The target is a DUF2218 domain-containing protein from Actinoalloteichus.

Target sequence: MTELISDHGGHESRAFVPTHRAARYAKQLTNHFGHRVDAEWHEPVGTVRFGEGGVAVLTAEEGGLRMVATAPGSEGLATVERVVGDHLLKFATQDELRVEWVRTP

Starting antibody Fv, numbered sequentially along each chain: VH: EVQLQQSGPELVKPGASVKMSCKASGYIDDMDETHWVKQKPGQGLEWIGFIDTDPIMFKYNEKFKGKATLTSDKSSSTAYMELSSLTSKDSAVYYCARFVWGPNSRLYWGQGTTLTVSS VL: DVLMTQTPLSLPVSLGDQASISCRSSQSLVDSEGDTWLEWYLQKPGQSPKLLIYKASNRASGVPDRFSGSGSGTDFTLKISRVEAEDLGVYYCFQVVKVPLTFGGGTKLEIK

Here is the predicted structure of the unmutated complex.
């Protein structure tokens, strides 16, 4: 576990958000970010690249949305977590979603 | 309604740097971005770059990398642009423009800051 | 980058005439949600650009109904049904669908 973190360009965090609209939210988030940063949607996965600031991978799974954030440092990771989480909550006006990020050791 | 107030005109010597500001008031959205645009007298518009209130989201026009540095201060709702190593080619009006995402997504423009670089 | 080509460069008119300005983009300005991210602006000397039309066809608040925008995809038109003196100046189309933001070269609306 510890040695794998250094190969990924830094730090990693994961969240799983229960929802029956996982595919809709993943696609919507990915396409929104694609207006300004490099983002690709290939169902069921969206990938959002914030340049050197980090990456978010959004996967629509049965029962929910899996989000994986990576960044070179802990502060950058916190920023990716906040940006992605806040945008999801903004789009999810019909759901009461809760995003809990768990840092990967 | 979003209103942008830019800092006043600048008269500077070649080789100096200048930092200009763009303060927003009115409606504020987490998904707001500040874009910077250059316009020389009688000429069209040239995009410099943008920075978000969360600065992980930014991009520069390649032409302005090394010339312009964009920053933002969320607590004061103010975005900044610093231009370095000034030459007469940098004399222009510089606009900030805030892009507000939402049902009426559009750009909101500041009044412009005139920069004159003179020996 | 999205290239924006604007025609004509100059458009001489008489007051009361209809005016029509064309803008063409090198790529579609329609996003995955179906919105078209084209804006039309009027700029007068010494002033910032003033928004007329956003999302290709929506008039901004306070813009008279003699202004209308149409088109989608890559071809767009701004029409002024009856030109008034306050309409004179340089018109620009802007694409805001992706960065770098890009702008048409401008159309000067002027009296014959």
């Amino acid at each position: 576990m510890t040695e794998l973190i250094s190969d990924h360009g830094g730090h990693e965090s994961r969240a799983f958000v229960p929802t029956h609209r996982a595919a809709r939210y993943a696609k919507q988030l990915t396409n929104h970010f694609g207006h300004r940063v490099d983002a690709e949607w290939h169902e069921p996965v969206g990938t959002v690249r914030f340049g050197e600031g980090g990456v978010a991978v959004l996967t629509a799974e049965e029962g929910g949305l899996r989000m994986v954030a990576t960044a070179p440092g802990s502060e950058g990771l916190a920023t990716v977590e906040r940006v992605v989480g806040d945008h999801l909550l903004k789009f999810a006006t019909q759901d009461e979603l809760r995003v809990e990020w768990v840092r990967t050791p | 309604e979003v209103q942008l107030q830019q800092s006043g005109p600048e008269l500077v010597k070649p080789g100096a740097s200048v930092k200009m500001s763009c303060k927003a008031s009115g409606y504020i959205d987490d998904m707001d971005e500040t874009h910077w645009v250059k316009q020389k007298p009688g000429q069209g518009l040239e995009w410099i770059g943008f920075i978000d209130t969360d600065p992980i989201m930014f991009k520069y026009n390649e032409k302005f990398k090394g010339k312009a540095t964009l920053t933002s201060d969320k607590s004061s709702s103010t975005a900044y642009m610093e231009l370095s190593s000034l030459t007469s080619k940098d004399s222009a009006v510089y606009y900030c423009a805030r892009f507000v995402w939402g049902p009426n997504s559009r750009l909101y423009w500041g009044q412009g800051t005139t920069l004159t670089v003179s020996s | 980058d999205v290239l924006m080509t604007q025609t004509p460069l100059s458009l001489p008119v008489s007051l009361g005439d209809q005016a029509s300005i064309s803008c063409r983009s090198s790529q579609s300005l329609v996003d995955s949600e179906g919105d078209t991210w084209l804006e039309w602006y009027l700029q007068k000397p010494g002033q910032s650009p003033k928004l007329l039309i956003y999302k290709a066809s929506n008039r901004a608040s306070g813009v008279p109904d003699r202004f209308s925008g149409s088109g989608s995809g890559t071809d767009f038109t701004l029409k002024i049904s009856r030109v008034e003196a306050e309409d004179l100046g340089v018109y620009y189309c802007f694409q805001v669908v992706k960065v770098p933001l890009t702008f048409g070269g401008g159309t000067k609306l002027e009296i014959k």

All structures and outcomes here are model predictions, and none has been tested in the laboratory.

The first mutant is VL W37Q, in CDR-L1, where the tryptophan rests against the target's His35. The swap is predicted to be neutral, and the starting design remains the parent. Glutamine finds no lasting partner, but VL Ser32 gains a backbone hydrogen bond to His35 and VL Glu33 bonds to target Gln28, which may offset the loss.

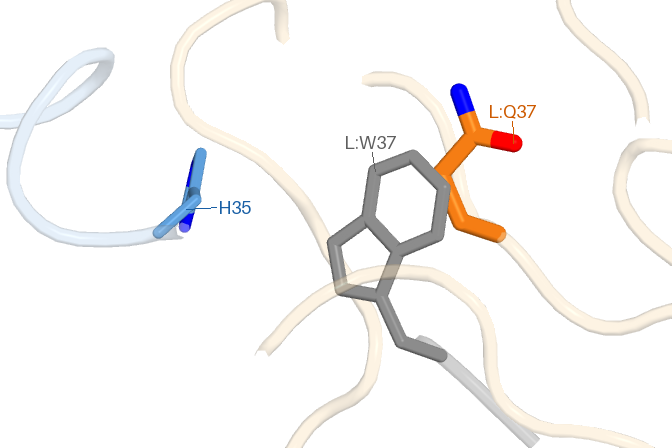
VL W37Q beside target His35, with the old side chain gray, the new one orange and the target blue. The close-ups each come from a single predicted structure, whose polar contacts are dashed; some don't hold up in repeat predictions, and the text doesn't count them.

Next comes VH E33D + I56L with VL V99P. VH Glu33 (CDR-H1) forms a salt bridge with target Arg36, VL Val99 (CDR-L3) leans on the same arginine, and VH Ile56 (CDR-H2) meets target Phe50, Thr79 and Val80. The mutant ranks higher and becomes the parent. Aspartate keeps the salt bridge, proline keeps the Arg36 contact, and leucine also reaches Val83. A snugger hydrophobic fit may help, though no single swap can be credited.

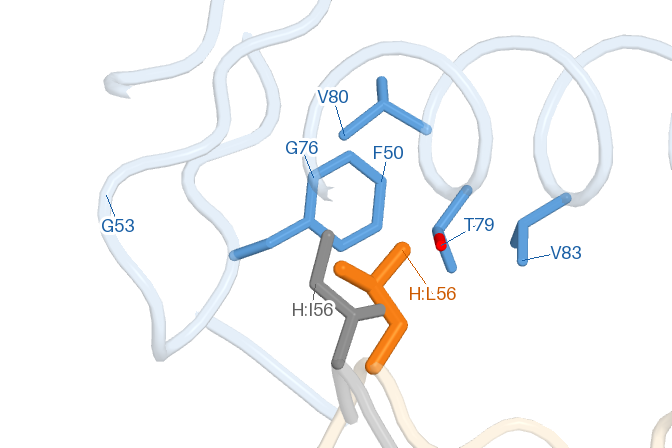
VH I56L with target Phe50, Thr79, Val80 and Val83.

VH D52E lengthens a CDR-H2 aspartate that only grazes target Arg36. Computed binding goes down sharply, and the model cannot place the antibody reliably. The charge is unchanged, so the extra length may be the problem, perhaps disturbing the loop.

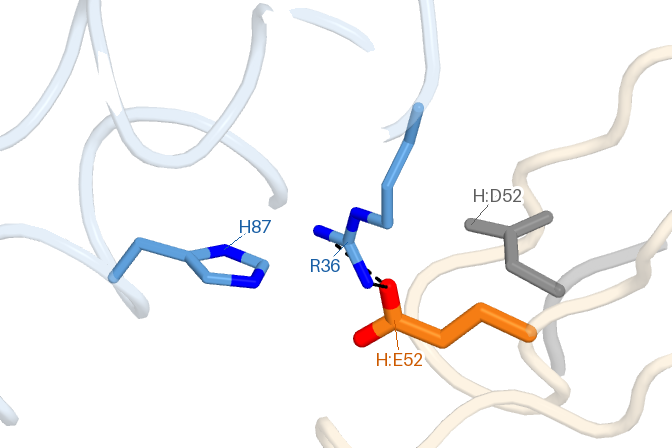
VH D52E near target Arg36 and His87.

In CDR-L1, VL S32H replaces a serine that hydrogen-bonds to target Asn31. This mutant comes out far behind in the prediction. Histidine lies against Asn31 and makes a backbone hydrogen bond with it, while its neighbors add contacts there, so the contacts do not explain the drop.

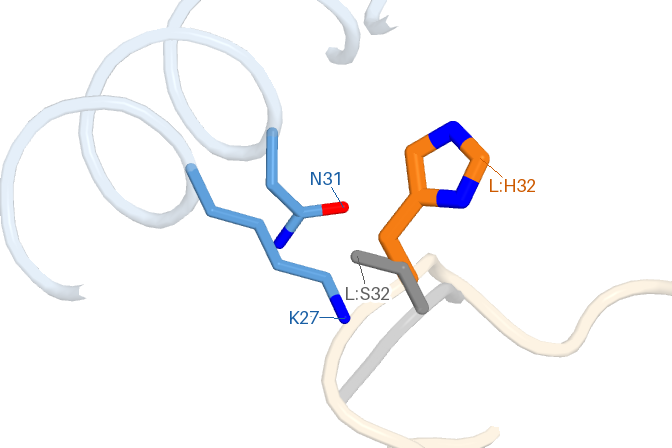
VL S32H with target Lys27 and Asn31.

VH L56Y is then combined with VL S32L + P99G. In the parent, VH Leu56 fills the patch around target Phe50 and Val83, VL Ser32 bonds to Asn31, and VL Pro99 touches Arg36. The set is predicted to be severely damaging. Tyrosine merely brushes Thr79, Arg82 and Val83, leucine spreads over Lys27, Thr30, Asn31 and Trp41, and glycine trades Arg36 for a backbone bond with His35. The ring may fit the patch poorly, but the swaps cannot be separated.

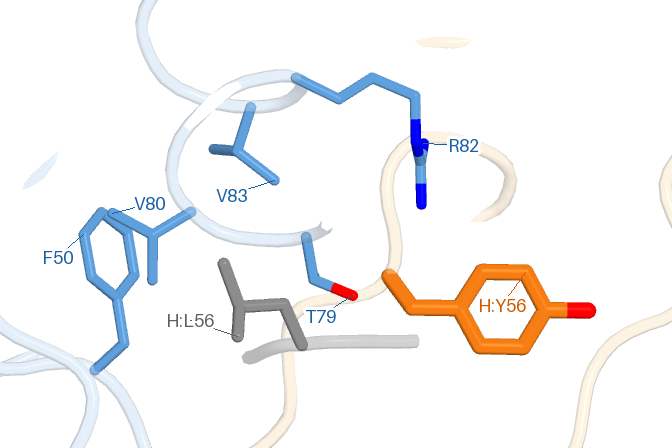
VH L56Y with target Phe50, Thr79, Val80, Arg82 and Val83.

VH P55T changes a CDR-H2 proline that has only a glancing contact with target Thr79. It ranks much lower. Threonine reaches Val83, but VH Asp54 loses its salt bridge to Arg82 and VH Leu56 leaves target Phe50. The rigid proline probably holds the loop so that both neighbors meet their partners.

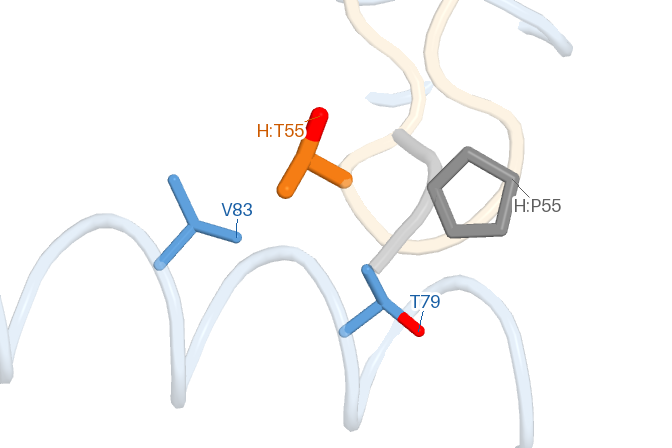
VH P55T with target Thr79 and Val83.

Another mutant joins VH W101Y to VL W37T + P99E. VH Trp101, in CDR-H3, lies against target His32, His35 and Arg36, while VL Trp37 touches His35 and VL Pro99 touches Arg36. The combination is predicted to be strongly deleterious, with no trustworthy binding arrangement. Altering so much of the surface around His35 and Arg36 at once may be responsible.

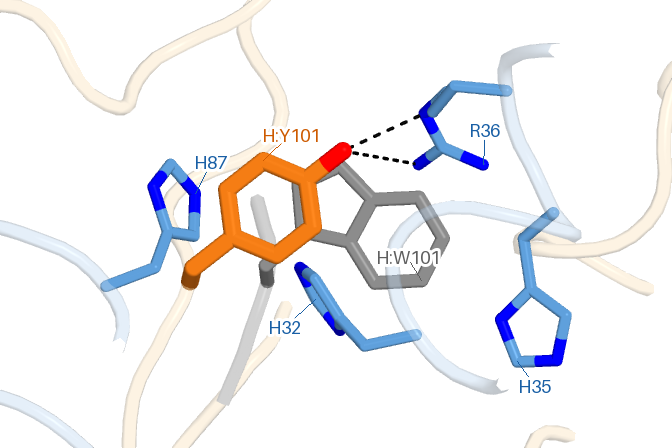
VH W101Y with target His32, His35, Arg36 and His87.

VH M57S comes with VL W37L + V97F. The CDR-H2 methionine contacts target Phe33, Arg36, Val37 and Phe50, VL Trp37 covers His35, and VL Val97, in CDR-L3, has a backbone hydrogen bond to that histidine. Computed binding falls steeply, and the placement becomes uncertain. Serine is presumably too small and polar for the methionine's largely hydrophobic site, although the VL swaps may also contribute.

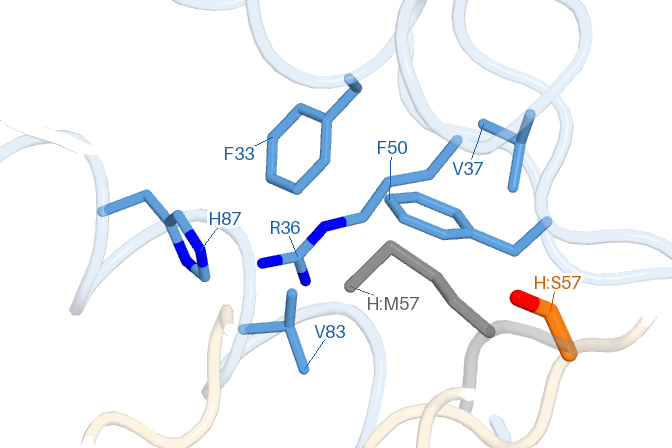
VH M57S with target Phe33, Arg36, Val37 and Phe50.

VH W101P, on its own, removes the indole that meets target His32, His35 and Arg36. The mutant ranks far lower and has no dependable modelled position. Proline offers no broad aromatic face for these side chains and restricts the backbone, and either could explain the result.

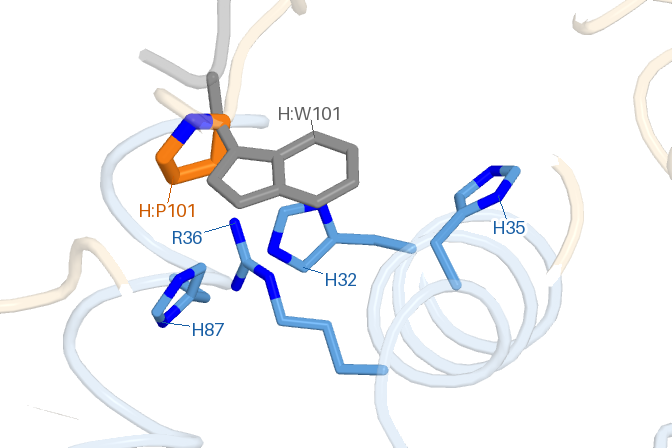
VH W101P with target His32, His35 and Arg36.

VH D29Y + D52L + L56F replaces a CDR-H1 aspartate paired with target Lys90, the aspartate beside Arg36, and the leucine on target Phe50. It comes out well behind in the prediction. Tyrosine touches Lys90 without a salt bridge, the new leucine only skims Val83, and phenylalanine shifts toward target Glu52, Gly54 and Gly76 while keeping Thr79. Lost charge pairing and a displaced CDR-H2 are both plausible causes.

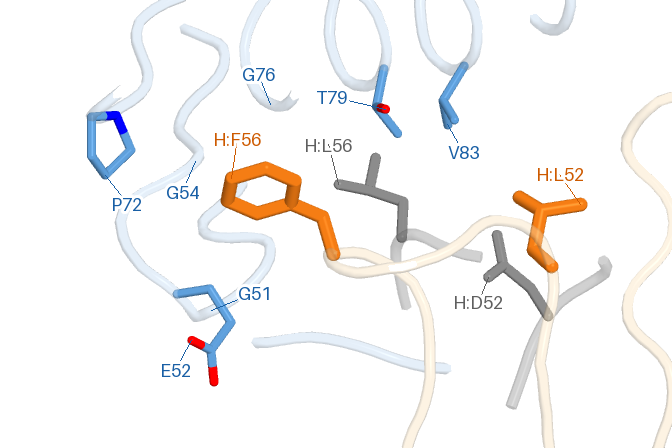
VH L56F + D52L with target Glu52, Gly54, Gly76, Thr79 and Val83.

In VH D33E + F58L with VL D31E, the outgoing VH Asp33 pairs with target Arg36, VH Phe58 (CDR-H2) lies on Gly51 and Glu52, and VL Asp31 (CDR-L1) hydrogen-bonds to His35. The predicted effect is highly damaging. VH Glu33 retains the salt bridge, but the leucine has no stable contact and VL Glu31 touches His35 without bonding to it. That bond may need the shorter acid, though its share of the loss is unknown.

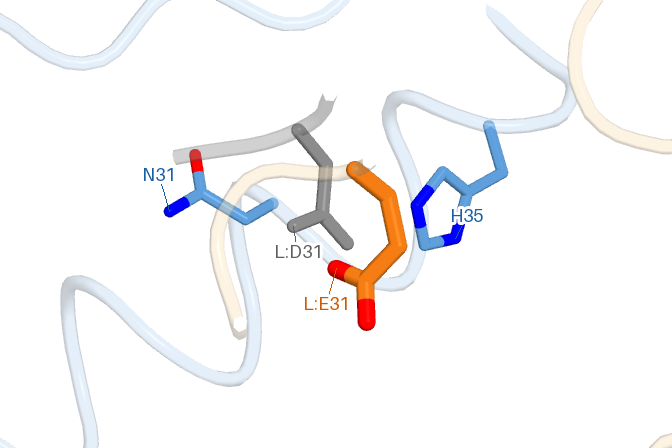
VL D31E with target Asn31 and His35.

VH D52Q returns to the aspartate at the edge of target Arg36. Computed binding goes down by a wide margin. Glutamine gains a hydrogen bond to Arg36, yet VH Met31 loses its backbone bond there, VH Asp54 leaves Thr79, and VH Leu56 leaves target Phe50. Taken with the glutamate and leucine mutants, this suggests that the compact aspartate supports the loop's geometry.

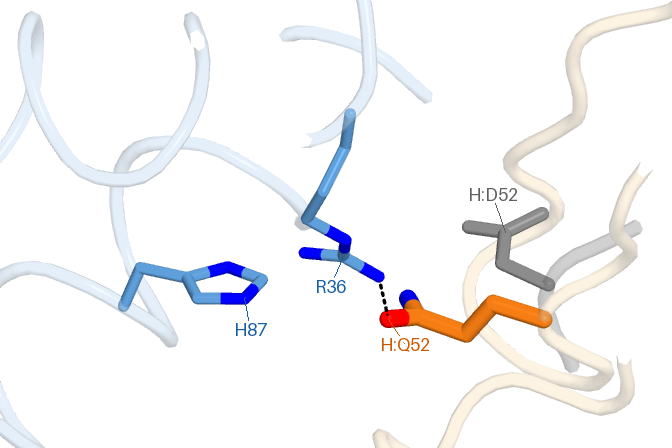
VH D52Q near target Arg36 and His87.

VL V97H changes the CDR-L3 valine whose only link to target His35 is a backbone hydrogen bond. The swap is predicted to be beneficial and is carried into a new parent. Histidine keeps that bond, adds another and rests against His35, while VL Asp31 picks up Asn31. A polar ring probably suits this spot because it can both bond and pack.

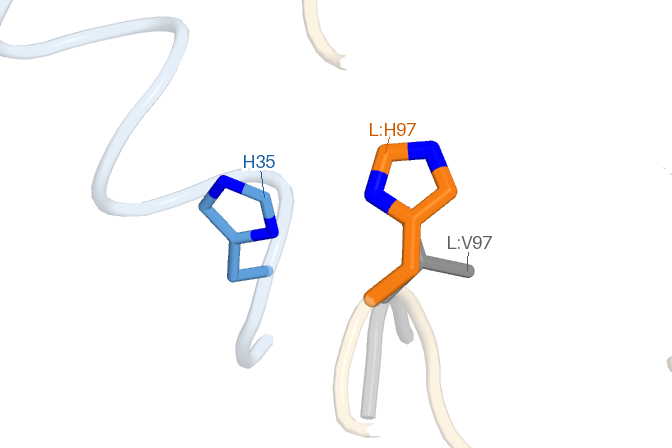
VL V97H beside target His35.

VL S32L is now tried alone, replacing the serine bonded to target Asn31. It ranks far below the parent. Leucine contacts Lys27, Asn31 and Trp41 and makes a backbone bond with Asn31, while VH Leu56 loses target Gly53. The added bulk might shift the antibody, but the contacts give no clear explanation.

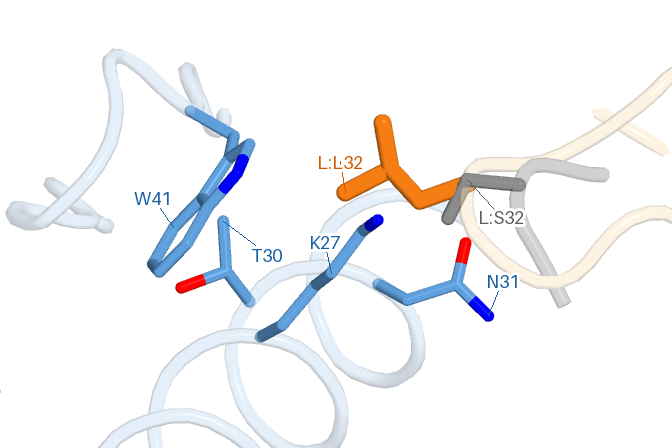
VL S32L with target Lys27, Thr30, Asn31 and Trp41.

VH D54Y + L56I is paired with the same VL S32L. VH Asp54, in CDR-H2, forms a salt bridge with target Arg82 and touches Thr79 and Val83, VH Leu56 occupies the hydrophobic patch, and VL Ser32 bonds to Asn31. This mutant comes out ahead in the prediction, and all three swaps are kept. Tyrosine lies along Arg82, Val83 and His87 and hydrogen-bonds to Asp86, isoleucine preserves the patch contacts, and VL Leu32 meets Asn31 and Trp41. Since S32L alone is predicted to be damaging, the VH swaps apparently outweigh or accommodate it. Tyrosine's broad contact with the helix is a likely, though unisolated, reason.

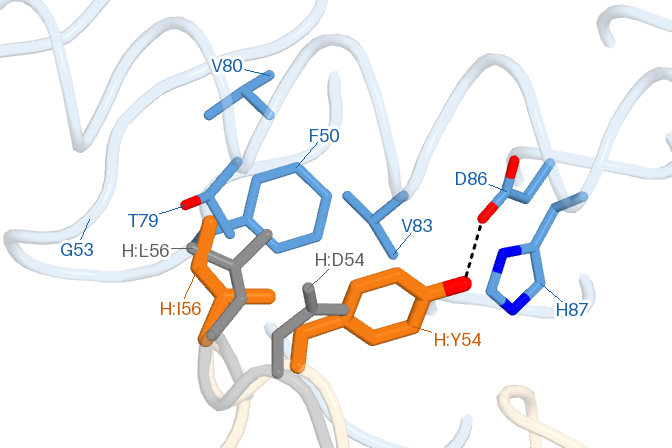
VH L56I + D54Y with target Phe50, Thr79, Val80, Val83, Asp86 and His87.

That mutant is the best design overall and ranks far higher than the start, with a confidently predicted interface. It carries VH E33D + D54Y and VL S32L + V97H + V99P, with VH position 56 back at isoleucine.

Final sequence: VH: EVQLQQSGPELVKPGASVKMSCKASGYIDDMDDTHWVKQKPGQGLEWIGFIDTYPIMFKYNEKFKGKATLTSDKSSSTAYMELSSLTSKDSAVYYCARFVWGPNSRLYWGQGTTLTVSS VL: DVLMTQTPLSLPVSLGDQASISCRSSQSLVDLEGDTWLEWYLQKPGQSPKLLIYKASNRASGVPDRFSGSGSGTDFTLKISRVEAEDLGVYYCFQVHKPPLTFGGGTKLEIK

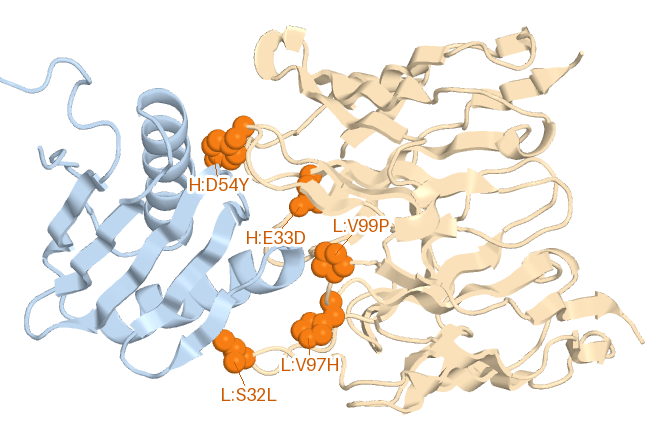
The final complex, with the target pale blue, the antibody pale orange and the side chains that differ from the start as orange spheres.

The predictions favor a binder that surrounds target His35 and Arg36. That means a large aromatic at VH Trp101, an acid at VH position 33, and hydrogen-bonding side chains at VL Asp31 and His97, with VH Phe50 and VL Pro99 flanking the arginine. VL Trp37 appears more negotiable. The hydrophobic surface around target Phe33, Phe50, Val80 and Val83 suits aliphatic side chains: isoleucine or leucine at VH 56 and methionine at VH 57. Along the helix from Arg82 to Phe91, the best design uses VH Tyr54, the hydrophobic VH Met31 and a salt bridge from VH Asp29 to Lys90.

The predictions argue against replacing VH Asp52 or Pro55, which seem to shape CDR-H2 despite scarcely touching the target, and against proline at VH 101. Aromatics at VH 56 are suspect, though seen only in combinations. Bulk at VL 32 is disfavored as a lone swap and advances only alongside the VH changes at 54 and 56.